Biochemist: The target is a NUDIX domain-containing protein from an unclassified Caballeronia, possibly just one domain of it. The site is a stretch of strands with neighbouring helices and loops, and the design is a 63-residue minibinder.

Target: MRVRATVLVVRHDAVLLVRQRGGPWYLPGGEVRHNELVMAAAIRELHEGTGAEASAAAFMWQHVSAQHLHHVFRVAIPADARLFTNPGQGVDEVRWVNIPLLHTMPVTPGTKAILARAAGINGSVGRAPPWANKGFGAGRPADF

Starting binder: MIVILFDKPSTDFKDEKELLDVYKKIIKFIKKSKLSDKKKKRYMKGTKEIYLDMKEEVRRRNQ

Modelled complex:
């Protein structure tokens, strides 16, 4: 099972999500490198995928998805943080998404589960959309 | 890079007093650090944001 550092950045009723073009939305994050602390991976992946620089973090919990053990961190970023896509890291789009609107968009299974558990952050209970996450091309489907 | 960490998940804080005590220790640590004034302000603001979210979660849990 792969270890993933997964980042939850929330403001009011919105959460920061990323995706590849044509793919489902997911929480920023990525695999932990050899000899890398999970916290360091979380901060690095957030910055590489979105350009955002963390100003504080809290470990939240571990979440097991089909292929990953997520270490989930709540992370604060400055109000004036500038967000950038990083196609070289597989991120084509970075967006603040209103949590009540998540049911209208394709979201990876792991991200749906994490956001459902975090639902108390803004008082709303996320409902997984009825659509099923199918594979997105050759190889293993994303379960983030 | 220095990132300020609450050392346990929000579910592990028994009450708001325990959380507040940890928050105060983190703020004191930032204030006494060798960081620039700009970075101290940034980190204290981020810490406060996380603290307020955790405080609300602890408060709801104890209703």
């Amino acid at each position: 099972m792969r270890v993933r550092a997964t980042v939850l950045v929330v403001r009011h009723d919105a959460v920061l999500l990323v995706r590849q073009r044509g793919g489902p939305w997911y929480l920023p994050g990525g695999e932990v490198r050899h000899n890398e602390l999970v916290m360091a991976a979380a901060i690095r992946e957030l910055h590489e995928g979105t350009g955002a620089e963390a100003s504080a973090a809290a470990f939240m919990w571990q979440h097991v998805s089909a292929q990953h053990l997520h270490h989930v961190f709540r992370v604060a970023i400055p109000a004036d943080a500038r967000l950038f896509t990083n196609p070289g890291q597989g991120v084509d789009e970075v967006r603040w998404v209103n949590i009540p609107l998540l049911h209208t968009m394709p979201v990876t299974p792991g991200t749906k589960a994490i956001l459902a558990r975090a639902a108390g952050i803004n008082g709303s209970v996320g409902r997984a959309p009825p659509w099923a996450n199918k594979g997105f091309g050759a190889g293993r489907p994303a379960d983030f | 890079m220095i990132v300020i960490l609450f050392d346990k998940p929000s579910t592990d804080f028994k009450d708001e007093k325990e959380l507040l005590d940890v928050y105060k220790k983190i703020i004191k640590f930032i204030k006494k650090s060798k960081l620039s004034d700009k970075k101290k302000k940034r980190y204290m603001k981020g810490t406060k944001e996380i603290y307020l979210d955790m405080k609300e979660e602890v408060r709801r849990r104890n209703q």

How do they meet?

Structural biologist: All the structures and outcomes here are computed predictions, untested by experiment. The binder's N-terminal loop runs along target strand residues S55 to M60, making backbone hydrogen bonds with A57. The binder's second helix lies alongside, reaching the target's S55 to A57 and the region from R74 to P78.

Biochemist: The starting design is the running best. Does I50->E leave it binding better or worse?

Structural biologist: Far worse, by prediction. Binder I50, on the second helix, rests against target A56, A57, R74, V75 and A76. With glutamate, no reliable binding arrangement emerges. The patch is mostly nonpolar, so burying a charge there is probably costly, even with R74 nearby.

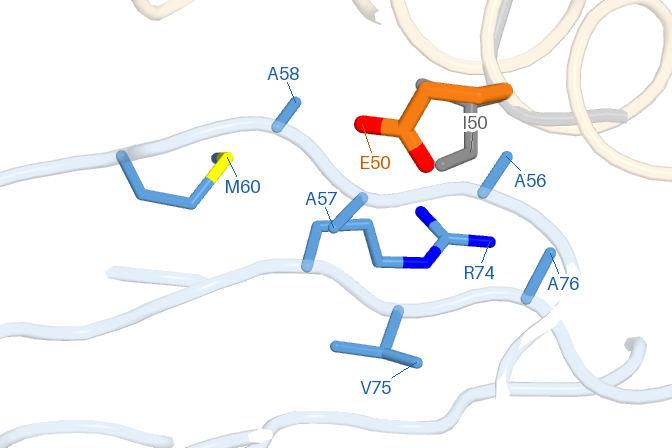
I50->E laid onto the earlier pose, with the old side chain gray, the new one orange and target residues, including A56, R74 and A76, blue. These views use one predicted model apiece and draw its polar contacts as dashes; a bond that most other predictions lack is treated as absent in the text.

Biochemist: With P9->K, would the binder hold the target more firmly?

Structural biologist: No, it is expected to hold about as firmly as before. P9, in the binder's loop, touches target F59 and M60. Lysine keeps only F59, perhaps through the hydrocarbon part of its side chain. Proline stays.

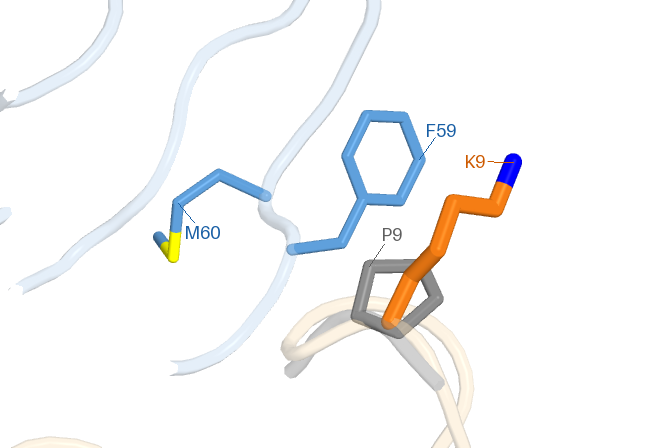
P9->K beside target F59 and M60.

Biochemist: Is the P9->Y mutant predicted to bind more strongly?

Structural biologist: No, it appears comparable. Tyrosine keeps target F59 and M60, reaches W61 and Q62, and hydrogen bonds to Q62 and H71. The binder's loop also adds backbone hydrogen bonds to target S55 and F59. The contacts don't explain why this richer interface brings no benefit, and the edit is not kept.

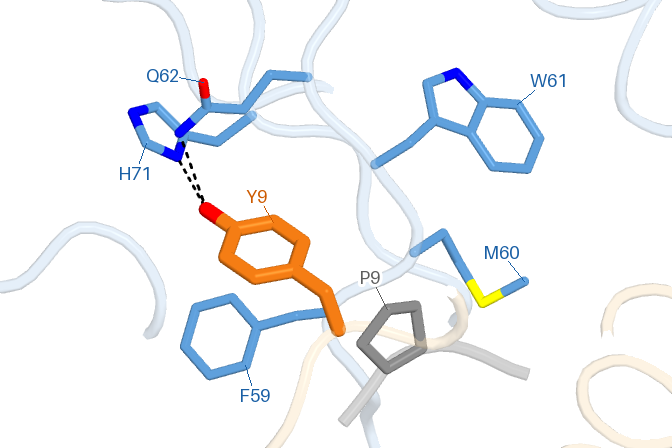
P9->Y with target F59 to Q62 and H71.

Biochemist: True or false: Y43->T would boost affinity.

Structural biologist: False; predicted affinity stays level. Y43, on the binder's second helix, leans on target S55, whereas threonine only grazes S55 and A56. Elsewhere, binder R60 gains a hydrogen bond to the backbone of target N122. The large ring seems dispensable, but the running best is unchanged.

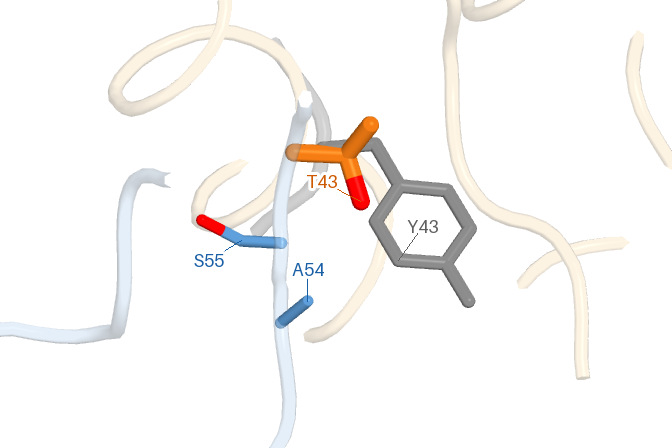
Y43->T near target A54 and S55.

Biochemist: Tell me whether E49->P binds better or worse than the running best.

Structural biologist: Worse, in the model. Binder E49 only brushes target A76 and I77, yet the mutant cannot be placed on the target with confidence. Proline lacks the backbone NH that a helix needs, so it probably distorts the second helix right beside binder I50.

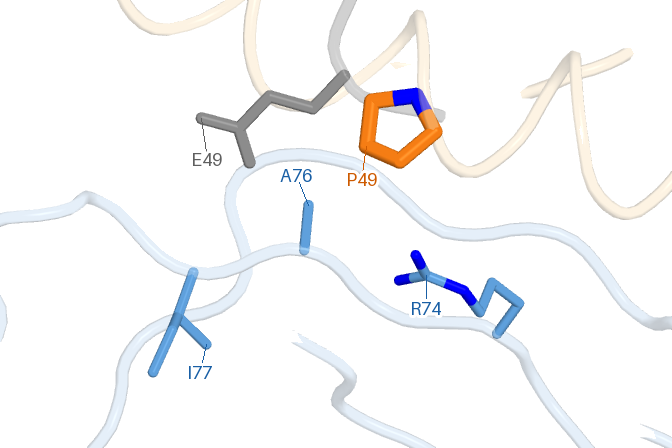
E49->P near target R74, A76 and I77.

Biochemist: Would Y43->E give a firmer hold?

Structural biologist: No, the computed hold is less firm. Where tyrosine meets target S55, glutamate leaves the binder's placement uncertain. Since threonine is tolerated, losing the ring is unlikely to be the whole cause, and the negative charge may be unwelcome here.

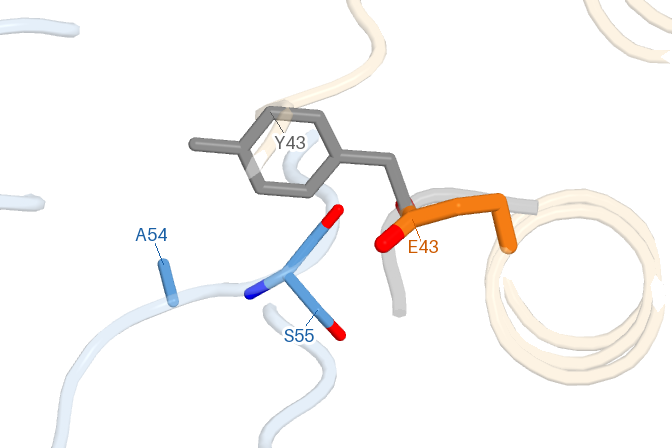
Y43->E near target A54 and S55.

Biochemist: Is P9->F + G46->L predicted to bind more strongly?

Structural biologist: No, it appears to bind far more weakly. Binder P9 sits against target F59 and M60, and G46, on the binder's second helix, skims target S55, A56 and A76. The mutant has no dependable pose. Leucine may crowd a spot where glycine lets the helix come close, but neither edit is tried alone.

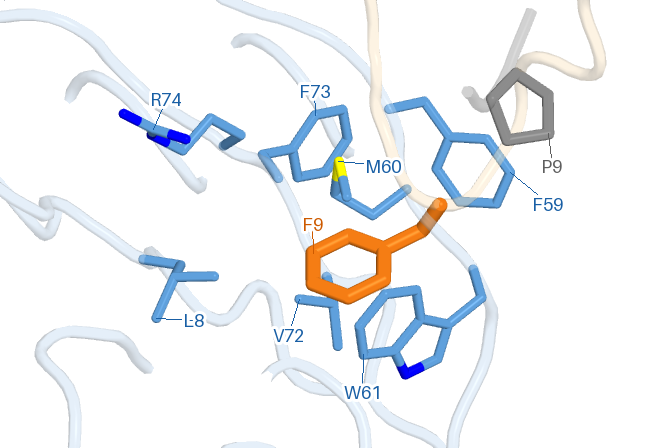
P9->F, with the mutant laid onto the earlier pose, among target residues including F59, M60 and W61.

Biochemist: True or false: L5->S + K8->F would raise affinity.

Structural biologist: False; modelled affinity is about the same. In the binder's loop, L5 contacts target M39 and A58, while serine hardly reaches A57. Binder K8 only grazes target F59, while phenylalanine settles against A58. Binder P9 loses target F59. Nonpolar contact gained at one position may offset losses at the others, and neither edit is kept.

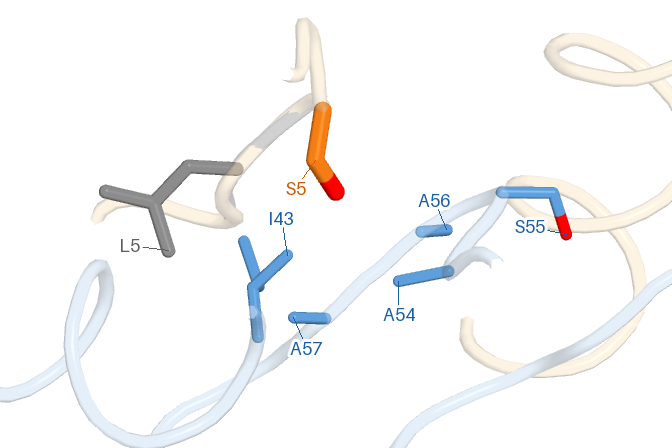
L5->S, with the old binder laid onto the new pose, near target I43 and A54 to A57.

Biochemist: Does I50->K leave binding better or worse?

Structural biologist: Predicted binding is far worse. Isoleucine fits among target A56, A57 and R74 to A76, but with lysine the model finds no convincing fit. A charge in this largely nonpolar patch is again the likely problem, and a positive one may also be repelled by target R74.

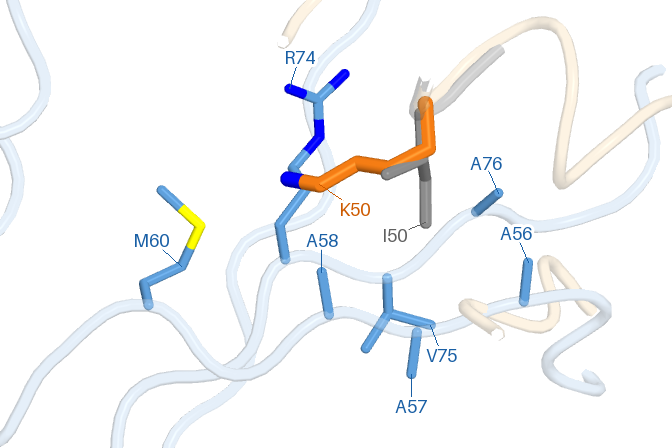
I50->K laid onto the earlier pose, with target residues including A56, A57 and R74 to A76.

Biochemist: With I50->Y, would the binder hold on more firmly?

Structural biologist: No, it is expected to hold far less firmly. Isoleucine's contacts with that same patch again give way to an uncertain pose. Tyrosine is uncharged, so avoiding charge is not enough. Its long, rigid ring and polar tip probably cannot be accommodated between the binder's helix and the target's strands.

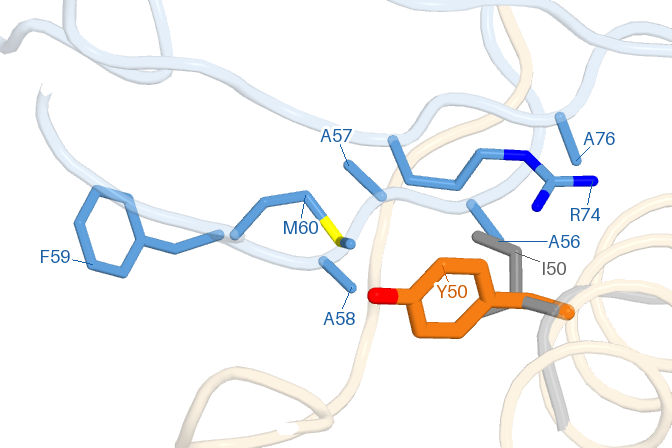
I50->Y laid onto the earlier pose, with target A56 to M60, R74 and A76.

Biochemist: Is the L5->F mutant predicted to bind more strongly?

Structural biologist: Yes, it appears to bind more strongly, and it becomes the running best. In the binder's loop, leucine lies against target M39 and A58; phenylalanine keeps M39 and meets A57 instead of A58. Its broad ring plausibly covers this nonpolar surface between helix and strand more fully.

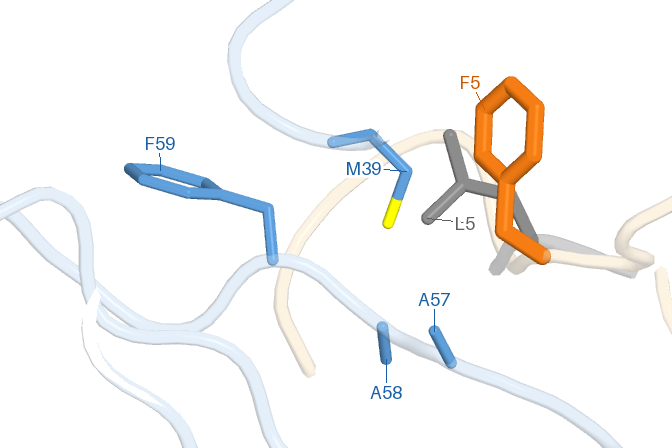
L5->F beside target M39 and A57 to F59.

Biochemist: True or false: adding K45->D would boost affinity.

Structural biologist: True, predicted affinity goes up, and the edit joins L5->F in the running best. Neither lysine nor aspartate at this position on the binder's second helix makes lasting contact with the target, so the effect looks indirect. Binder E49 gains a salt bridge with target R74, and binder R60 settles against target N122. One possibility is that removing the lysine, a helical turn from E49, frees that glutamate to pair with the target.

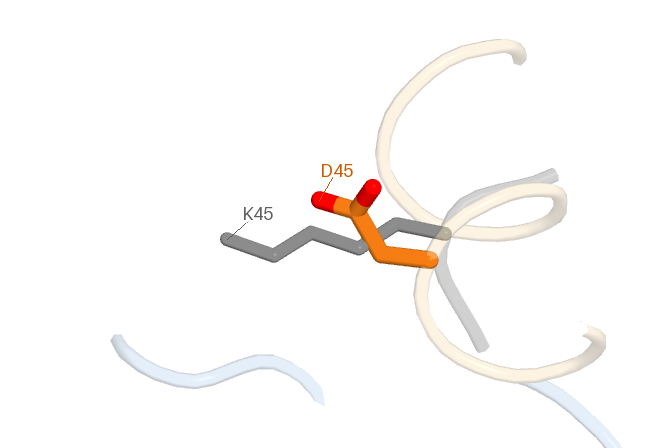
K45->D, with no target residue close enough to be drawn.

Biochemist: Tell me whether P9->L + R60->A binds better or worse than the running best.

Structural biologist: Worse, by prediction. Leucine keeps proline's contact with target F59 but loses M60. Binder R60, near the end of the second helix, touches target N122 and hydrogen bonds to the backbone of G120, I121 and N122; alanine does none of this. Binder I50 also loses target V75. Any of these losses could contribute, and the two edits cannot be separated here.

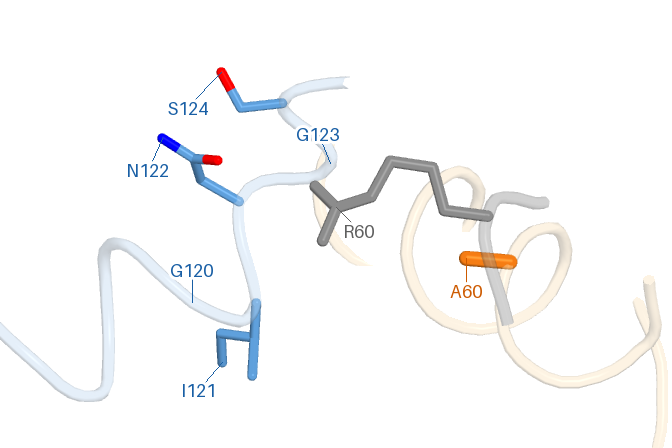
R60->A near target G120 to S124.

Biochemist: Would R60->K on its own give a firmer hold?

Structural biologist: No, the computed hold is about as firm as before, so arginine stays. Lysine also gives up the contacts with target G120 to N122, while binder F6 gains a backbone hydrogen bond with target F59. Either that bond compensates, or the arginine's contacts matter less than they seem to.

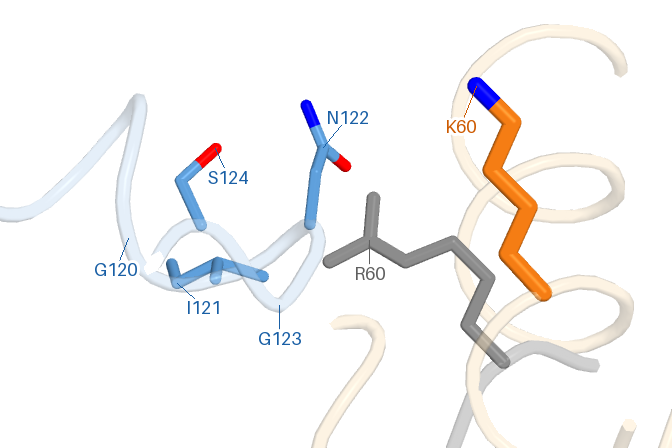
R60->K near target G120 to S124.

Biochemist: Is the Y43->F mutant predicted to bind more strongly?

Structural biologist: No, it appears to bind more weakly. Both rings rest on target S55, so the contacts don't explain the drop. Tyrosine and the tolerated threonine share a hydroxyl that phenylalanine and glutamate lack. That hints at a role for the group, although threonine is compared in an earlier design.

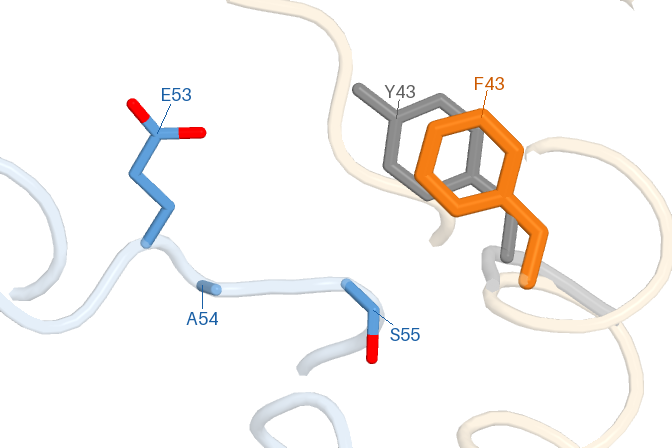
Y43->F beside target E53, A54 and S55.

Biochemist: True or false: I50->L would raise affinity.

Structural biologist: False; modelled affinity stays level. Leucine keeps target A56, A57, R74 and A76 but loses V75, and binder R60 no longer rests against target N122. Set beside glutamate, lysine and tyrosine, this suggests that the patch needs a nonpolar side chain of about this size, with the exact branching less important. Isoleucine stays.

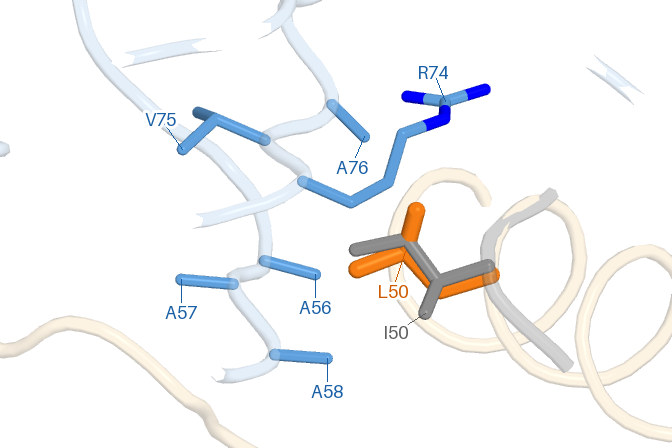
I50->L among target A56 to A58 and R74 to A76.

Biochemist: Does I4->P + E57->Q leave binding better or worse?

Structural biologist: Far better, by prediction, and both edits enter the running best. In the binder's loop, proline keeps isoleucine's backbone hydrogen bond with target A57. On the binder's second helix, E57 touches target I121; glutamine keeps that contact and also meets N122, hydrogen bonding to it. Binder F6 gains a backbone hydrogen bond with target F59, while binder R60 stops leaning on N122. Proline may stiffen the loop in a shape suited to the target strand, and the neutral amide may suit N122, but neither edit can take the credit alone.

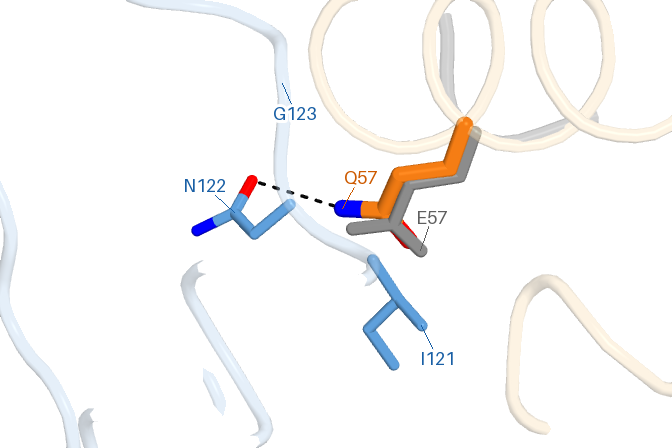
E57->Q beside target I121, N122 and G123.

Biochemist: Which design is best overall?

Structural biologist: The one carrying I4->P + L5->F + K45->D + E57->Q. It is predicted to bind far better than the start, and its interface is modelled with confidence.

Final binder: MIVPFFDKPSTDFKDEKELLDVYKKIIKFIKKSKLSDKKKKRYMDGTKEIYLDMKEQVRRRNQ

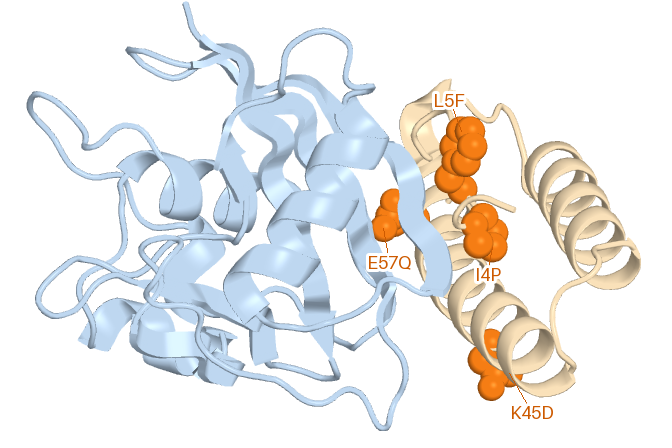
The whole final complex, with the target pale blue, the binder pale orange and the side chains that differ from the start as orange spheres.

Biochemist: So what does this target want from a binder?

Structural biologist: The predictions favor a loop whose backbone pairs with target A57 and F59, here through binder P4 and F6. Nonpolar side chains support it, with binder V3 against target I43 and an aromatic F5 against target M39. Binder position 9 is more permissive, accepting lysine or tyrosine without gain.

On the binder's helix, they favor isoleucine or leucine at position 50, facing the patch around target A56, A57 and A76. Beside it, the acidic binder residues E49 and D53 pair with target R74, and aspartate is preferred to lysine at binder position 45. Position 43 does best with tyrosine or threonine. Binder Q57, reaching target I121 and N122, is favored in combination with P4.

They argue against a charge or a bulky ring at binder position 50, proline within the helix at 49, and glutamate or phenylalanine at 43. Enlarging binder G46 or trimming R60 to alanine also calls for caution, though each is seen only alongside an edit at P9.